Target, GTP cyclohydrolase I from Calditrichota (possibly a single domain of the enzyme): MADDLIVIRDIPFYSLCEHHLLPFFGKVHLAYIPRQNKVSGFSAITRLVDIFSRRLQIQERLTRQIANALMQFLDPRGVLVIVDAQQLCVSMRGTKKDSVRTVTRATRGEISPDCLPLLGFKTS

Starting design, a 75-residue minibinder: DSKEVFKELKRRAKKGEILDFAILWKNGKPVITIEALKDGRYFGYDYEKEEYIELTKEEAEELLKNYEEPLQNMQ

A model of the two together, with the target as the first chain:
Amino acid sequence: MADDLIVIRDIPFYSLCEHHLLPFFGKVHLAYIPRQNKVSGFSAITRLVDIFSRRLQIQERLTRQIANALMQFLDPRGVLVIVDAQQLCVSMRGTKKDSVRTVTRATRGEISPDCLPLLGFKTS
Amino acid sequence: DSKEVFKELKRRAKKGEILDFAILWKNGKPVITIEALKDGRYFGYDYEKEEYIELTKEEAEELLKNYEEPLQNMQ
């Protein structure tokens, strides 16, 4: 009865913002609940992230596209994707916003937010 | 002039012509982003001046030699 949960953290990514043509970069964290033991190797998932990030992007769209692709590729019961990035266009707007990070999240299917601590995020 | 450089870079970006980019850092802050185009031209963004610029091939190559961040291929 216990569902397996697979968490992959700290997938590095670099992308280019389509509005300012400046980089944003950071980490993708994701979790999924496989159906019928259908799991994927780490390299296939990181390649999927690279495919969507190596193009002009908006961070929210990147997050949604990864979640949608995981649903199609793995046919899981559910998936959660988080993109945590530094946006260089934000850094240029105040010159002292070096520590500002933008976090976006996409959830598909049946997956509980209770997995957020495993991805390094607190629910408080 | 920065506006004209940005307009050209954006036009080229929409056509999928940005090949790669690199971010050059100093003291934990970004100094310049370099964007290489498929036709061999280089564009950049100077973070201190907040300006888009075009770089000669010589200028871009000198900067890239001093900063060994890998270029990121664009699709």
């Amino acid at each position: 009865m216990a569902d397996d949960l697979i968490v992959i953290r700290d997938i590095p990514f670099y992308s280019l913002c389509e509005h300012h043509l400046l980089p944003f970069f950071g980490k993708v964290h994701l979790a999924y609940i496989p159906r019928q033991n259908k799991v994927s190797g780490f390299s296939a998932i990181t390649r999927l992230v690279d495919i969507f990030s190596r193009r002009l992007q908006i961070q929210e769209r990147l997050t949604r596209q990864i979640a949608n692709a995981l649903m199609q590729f793995l046919d899981p019961r559910g998936v959660l994707v988080i993109v945590d990035a530094q946006q260089l266009c934000v850094s240029m707007r105040g010159t002292k916003k070096d520590s500002v990070r933008t976090v976006t999240r996409a959830t598909r299917g049946e997956i509980s937010p209770d997995c957020l601590p495993l991805l390094g995020f607190k629910t408080s | 002039d920065s506006k004209e450089v940005f307009k050209e870079l954006k036009r080229r970006a929409k056509k999928g012509e940005i090949l790669d980019f690199a971010i050059l850092w100093k003291n934990g802050k970004p100094v310049i982003t370099i964007e290489a185009l498929k036709d061999g031209r280089y564009f950049g963004y100077d973070y201190e001046k907040e300006e888009y610029i075009e770089l000669t091939k010589e200028e871009a190559e000198e900067l890239l030699k001093n900063y060994e961040e890998p270029l990121q291929n664009m699709q």

The site on the target comprised a largely nonpolar strand surface (Tyr14, Leu16, Leu21, Leu22, Pro23 and Phe25) and loops carrying His20, Arg54 to Leu56, Leu88 and Met92. The binder's first helix lay against target Leu21, its sheet covered the strand surface, and its C-terminal tail reached target Tyr14 and the Arg54 loop. All structures and binding outcomes described here were computed by prediction, and none was measured. Each design was made from, and compared with, the best design up to that point, termed the parent.

The first mutation, Y47L, replaced a binder loop tyrosine that rested against target Leu88. Predicted binding was about the same, and the starting design remained the parent. Leu47 only grazed Leu88, and the binder shifted, loosening its contact with target Leu16 and Leu21. New interactions, including a salt bridge from binder Asp20 to target Arg54, may have offset those losses.

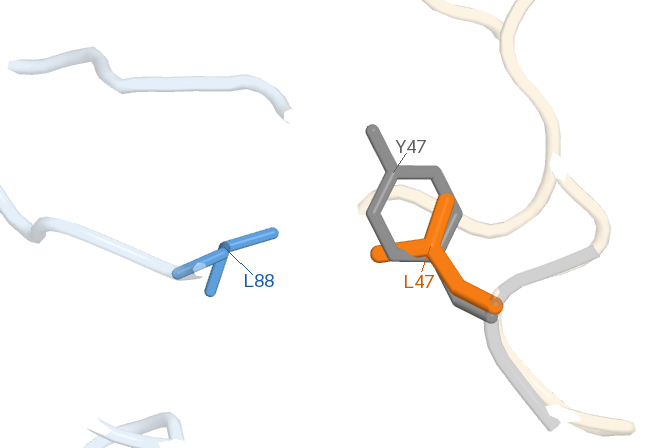
Y47L beside target Leu88, with the old binder laid onto the new pose (old side chain gray, new side chain orange, target residues blue). In every panel, a dashed line is a polar contact in that particular model; only those that persist from model to model count as bonds in the text.

W25F altered the first strand, where binder Trp25 lay against target Phe25. This design came out far behind in the prediction. The smaller ring still met target Phe25, but the pose moved, separating binder Phe6 from target Leu21 and binder Ile18 from target Leu16. The larger indole may have helped set the binder's position.

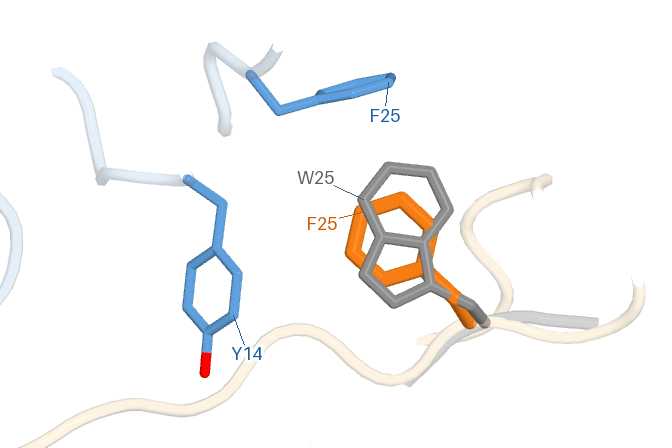
W25F with target Tyr14 and Phe25, the old binder laid onto the new pose.

E69S shortened a binder loop glutamate that had no consistent contact with the target. The prediction was essentially unchanged, and the mutation was not kept. Ser69 found no lasting partner either, suggesting that the charge here mattered little.

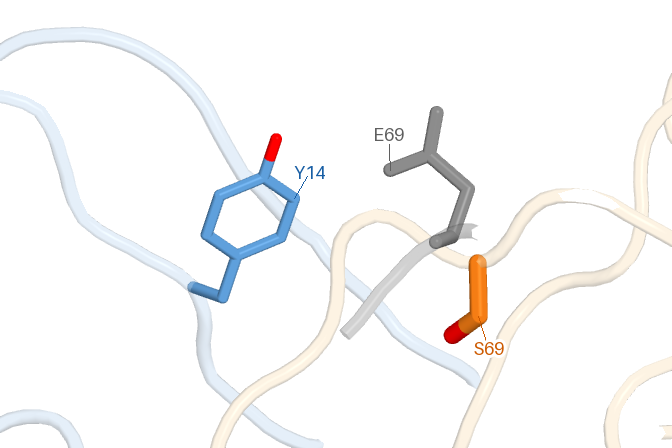
E69S, shown with target Tyr14.

Y45F removed the hydroxyl of binder Tyr45, a third-strand residue in contact with target Leu22 and Met92. Predicted binding was stronger, and this design became the parent. Phe45 kept both neighbours. A plain aromatic ring probably suited these nonpolar side chains better, since moving a hydroxyl out of water is costly unless it gains a hydrogen bond.

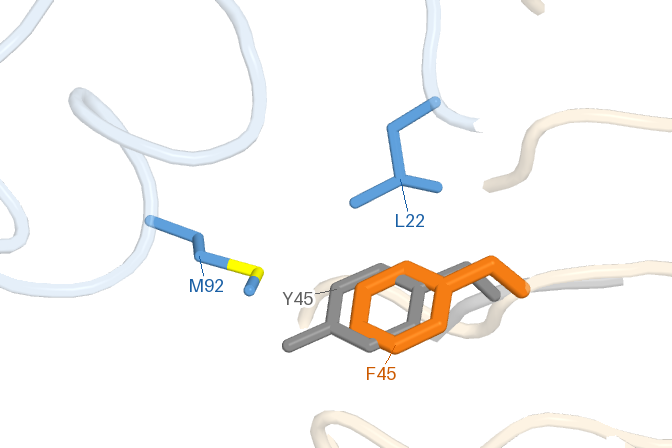
Y45F with target Leu22 and Met92.

On the Y45F parent, A13I enlarged a first-helix alanine that faced target Leu21. The design fell far behind in the prediction. The binder could not be placed reliably, so no new contacts could be assigned. A bulky, β-branched side chain may have disturbed a close fit that depended on alanine.

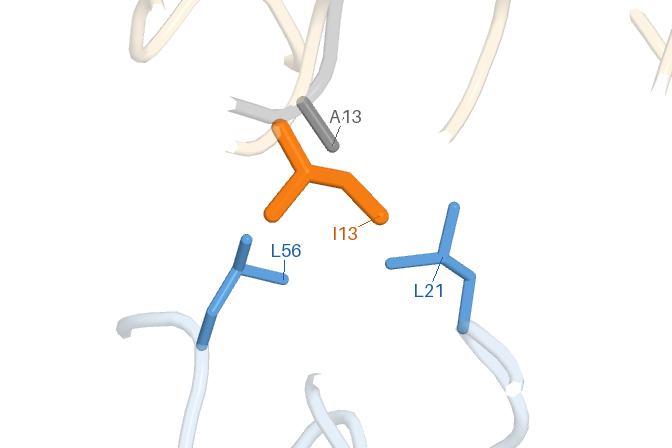
A13I with target Leu21 and Leu56, the variant laid onto the parent's pose.

Y47K put a lysine in place of binder Tyr47, which in this parent touched target Leu88 and Met92. It came out level in the prediction and was not adopted. Lys47 lay along target Met92 and Lys96, while binder Pro30 gained contact with target Leu88 and Met92, perhaps compensating for the missing ring.

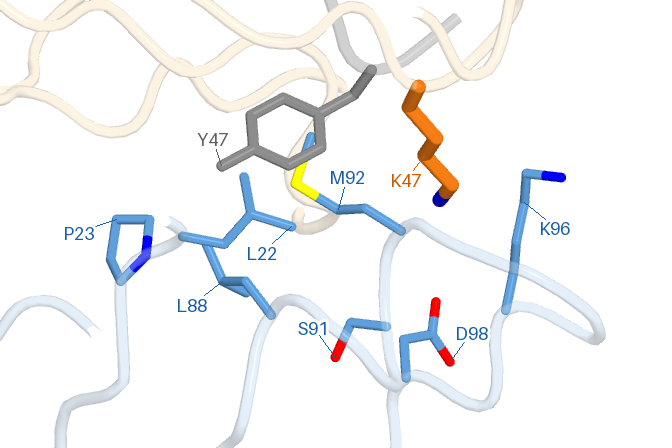
Y47K among target Leu22, Pro23, Leu88, Ser91, Met92, Lys96 and Asp98.

In K10N, asparagine replaced a first-helix lysine that leaned on target Leu21. Predicted binding hardly changed, and the parent was retained. Binder Asn10 preserved the contact, which apparently required neither the length nor the charge of lysine.

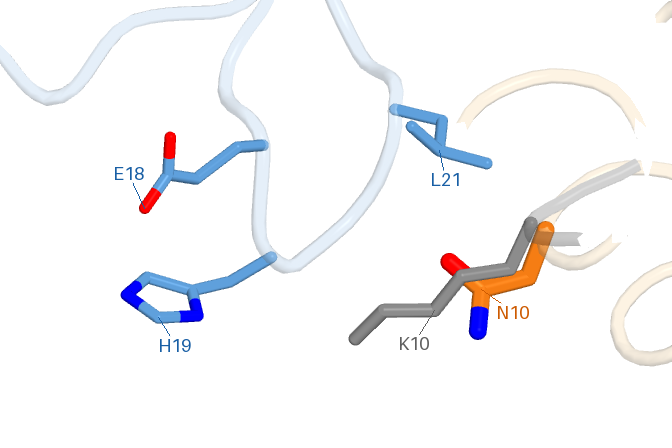
K10N with target Glu18, His19 and Leu21.

K29E reversed the charge of binder Lys29, which just reached target Lys97 from the second strand. The prediction did not separate this design from the parent, which stayed in place. Glu29 made fuller contact with Lys97 but also lay near target Asp98, so attraction and repulsion may have cancelled.

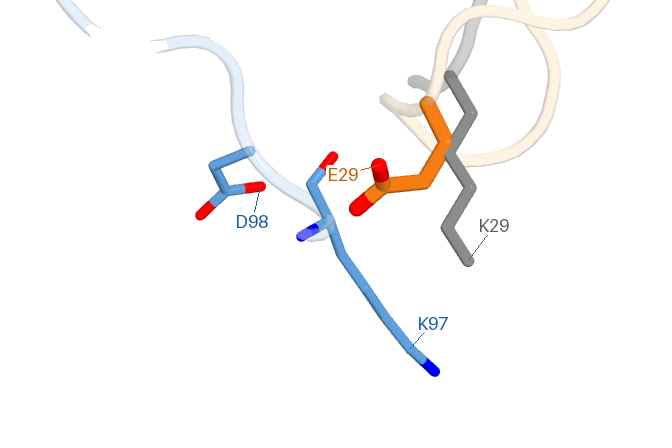
K29E with target Lys97 and Asp98.

K3E made the same substitution in the first helix, at a lysine with no persistent target contact. Predicted binding was much weaker. Glu3 did not engage the target either, yet the pose changed. In the binder's tail, Met74 left target Leu16 and Arg55, and Pro70 and Leu71 took the place of Gln72 at target Tyr14. Contacts at the mutated position did not explain this result.

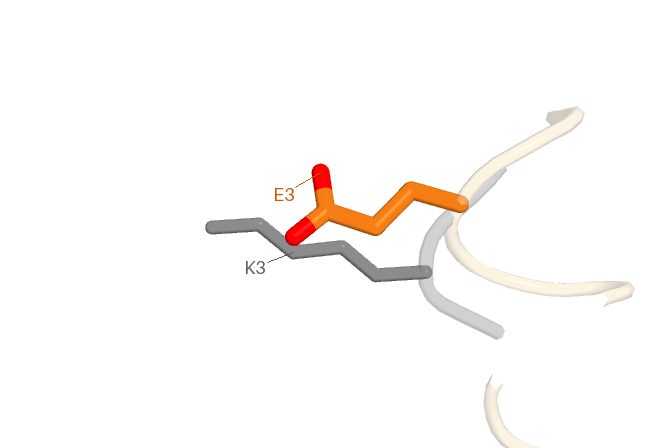
K3E, with no target residue near enough to be drawn.

Y52F removed the hydroxyl of binder Tyr52, a fourth-strand residue hydrogen-bonded to the backbone of target His20. In the prediction, the design came out far behind. Phe52 met target Leu21 instead, and the binder moved, with its first helix losing contacts to target His20 and Leu21. Unlike the hydroxyl at binder position 45, this one had a polar partner on the target and probably anchored the pose.

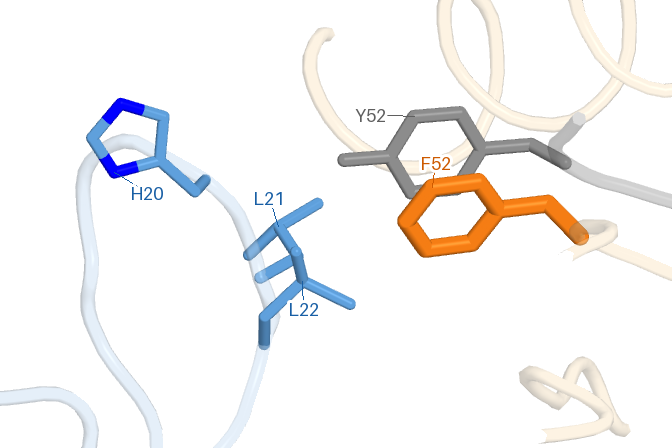
Y52F with target His20, Leu21 and Leu22.

I23T placed a smaller, more polar residue in the first strand, where binder Ile23 touched target Pro23, Phe25 and Leu88. Predicted binding stayed about the same, and the mutation was not carried forward. Thr23 reached only Leu88, which binder Trp25 now contacted as well. That added contact, together with the strand-favoring β-branch that threonine shares with isoleucine, may have made up for the lost packing.

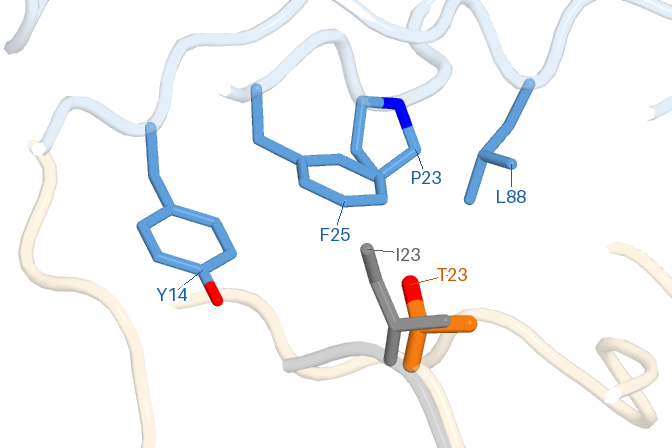
I23T with target Tyr14, Pro23, Phe25 and Leu88.

A13S added a hydroxyl to binder Ala13, next to target Leu21. Predicted binding was far weaker than for the parent. No dependable arrangement of the complex emerged. Serine is only a little larger than alanine, so its polarity beside a leucine, or its lower helix propensity, may have contributed.

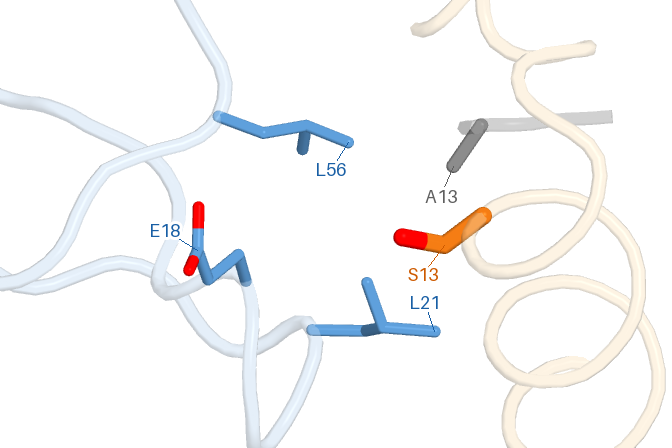
A13S with target Glu18, Leu21 and Leu56.

A13Y introduced an aromatic ring at the same helix position, in place of the methyl group that met target Leu21. The design trailed the parent by a wide margin in the prediction. Tyr13 reached target Leu16, Leu21 and Leu56, but binder Ile18 and Glu35 lost Leu16, and binder Met74 lost Leu56. The ring seemed to gain its contacts by displacing its neighbours. Taken together, the isoleucine, serine and tyrosine variants suggested that this position needed a side chain both small and nonpolar.

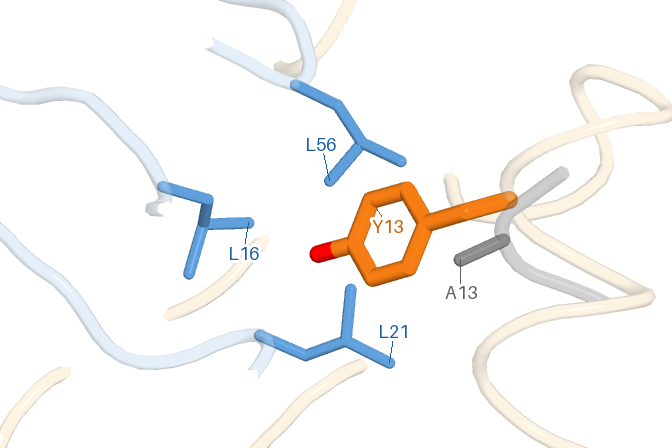
A13Y with target Leu16, Leu21 and Leu56.

I18Y changed a binder loop isoleucine that sat against target Leu16. Predicted binding was weaker. Tyr18 still touched Leu16, and the backbone hydrogen bond between binder Gln75 and target Arg54, seen in the starting design, reappeared. However, binder Glu35 parted from target Leu16 and binder Met74 from target Leu56. Both losses had also accompanied A13Y, suggesting that there was little room for another large ring near these leucines.

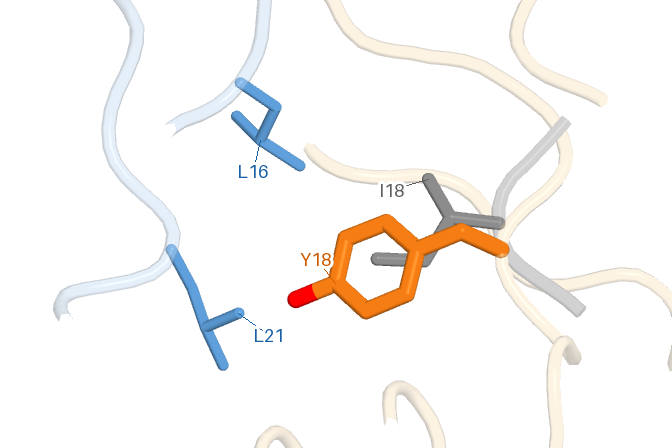
I18Y with target Leu16 and Leu21.

E35I exchanged a second-strand glutamate, also in contact with target Leu16, for a nonpolar residue. The design came out even with the parent in the prediction and was set aside. Binder Ile35 did not take over the Leu16 contact and merely brushed target Leu21. Elsewhere, binder Lys10 lost Leu21, while binder Gln75 regained its backbone bond to target Arg54. The added hydrophobicity probably brought no benefit because the side chain scarcely reached the target.

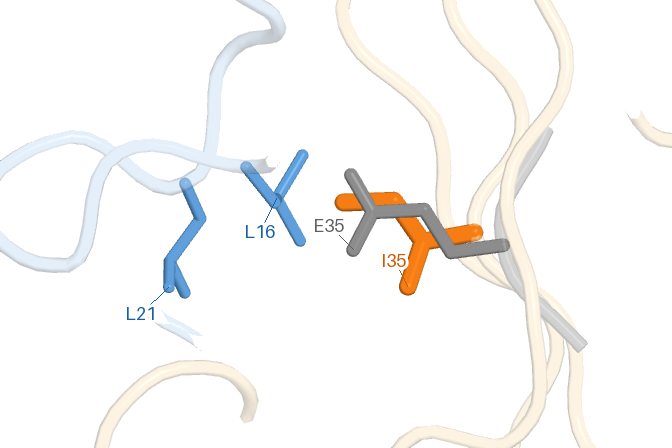
E35I with target Leu16 and Leu21.

L9V shortened binder Leu9, one of the first-helix residues around target Leu21. Binding was predicted to be much weaker. The complex was too uncertain for its contacts to be interpreted. Valine has less reach than leucine and is less favorable in a helix, and either property could have undermined the packing around Leu21.

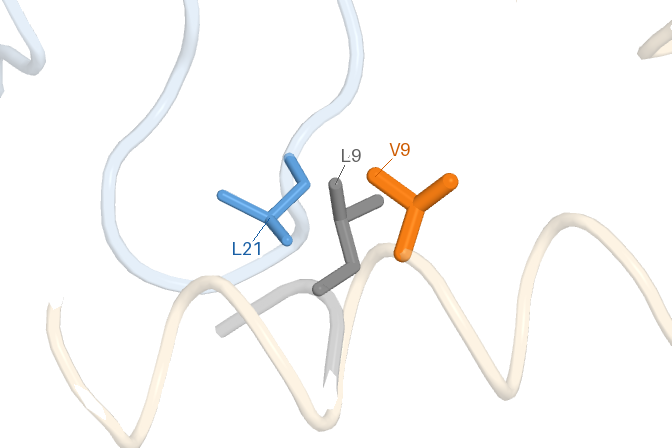
L9V with target Leu21.

N73P put a proline in the binder's tail, where Asn73 made only marginal contact with target Arg54. This design came out ahead in the prediction and became the parent, now carrying both Y45F and N73P. Pro73 rested more fully against Arg54. Its ring offered a nonpolar surface to the long arginine side chain, and its restricted backbone may also have held the tail in a suitable conformation.

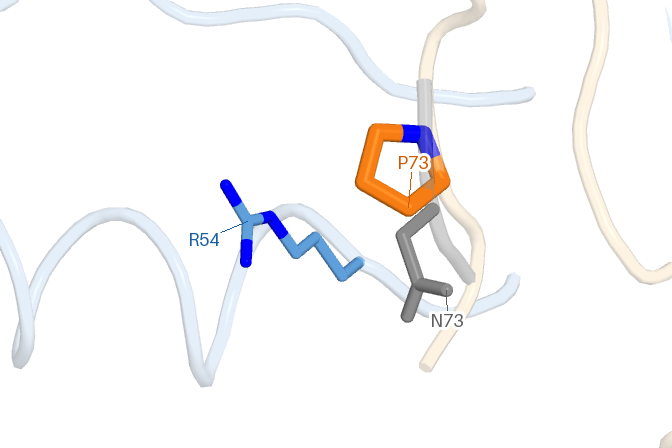
N73P with target Arg54.

Q72R changed the adjacent tail residue, a glutamine lying against target Tyr14. Predicted binding was similar to that of the parent, which was kept. Binder Arg72 maintained the packing and added a hydrogen bond to Tyr14. The new bond may have been worth little more than the bonds to water that it replaced.

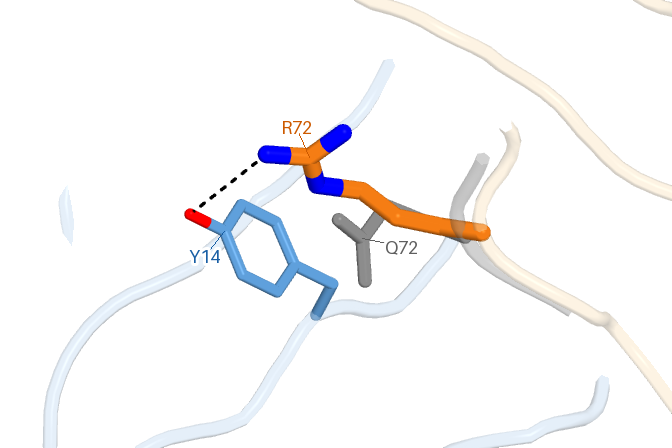
Q72R with target Tyr14.

K14E reversed the charge of binder Lys14, a first-helix residue that skimmed target Leu56. The prediction showed no appreciable difference, and the mutation was not adopted. Glu14 made the same glancing contact, consistent with a peripheral position where neither charge had a target partner.

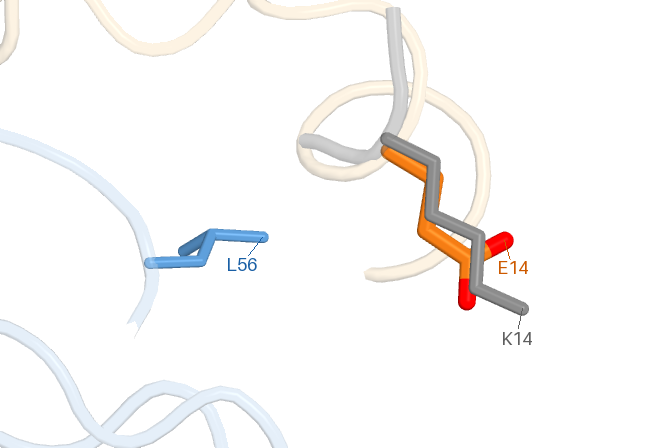
K14E with target Leu56.

The best design overall carried Y45F and N73P. It came out far ahead of the starting design in the prediction, and its interface was modelled with confidence.

Final design: DSKEVFKELKRRAKKGEILDFAILWKNGKPVITIEALKDGRYFGFDYEKEEYIELTKEEAEELLKNYEEPLQPMQ

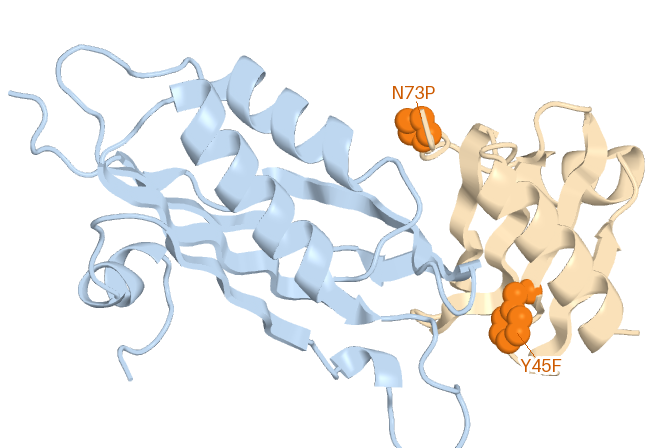
The whole final complex, with the target pale blue, the binder pale orange and the Y45F and N73P side chains as orange spheres.

For this target, the predictions favored a closely fitted nonpolar interface with a specific polar anchor. Around target Leu21, they preferred leucine to valine at binder position 9, and alanine to every larger or more polar residue tried at position 13. Beside target Leu16, isoleucine suited binder position 18 better than tyrosine. In the binder's sheet, they favored tryptophan at 25 against target Phe25, phenylalanine at 45 against target Leu22, and tyrosine at 52, whose hydroxyl bonded to the backbone of target His20. In the tail, proline was preferred at 73, against target Arg54. Binder Phe6, Phe21 and Met74 also formed part of the interface but were never varied.

Binder positions 10, 14, 23, 29, 35, 47, 69 and 72 tolerated the substitutions tried, without gain. The predictions argued against crowding the patch formed by target Leu16, Leu21 and Leu56, shrinking binder Leu9 or Trp25, and removing a hydroxyl that had a hydrogen-bond partner. They also disfavored glutamate at binder position 3, so a lack of target contact did not by itself make a residue safe to change.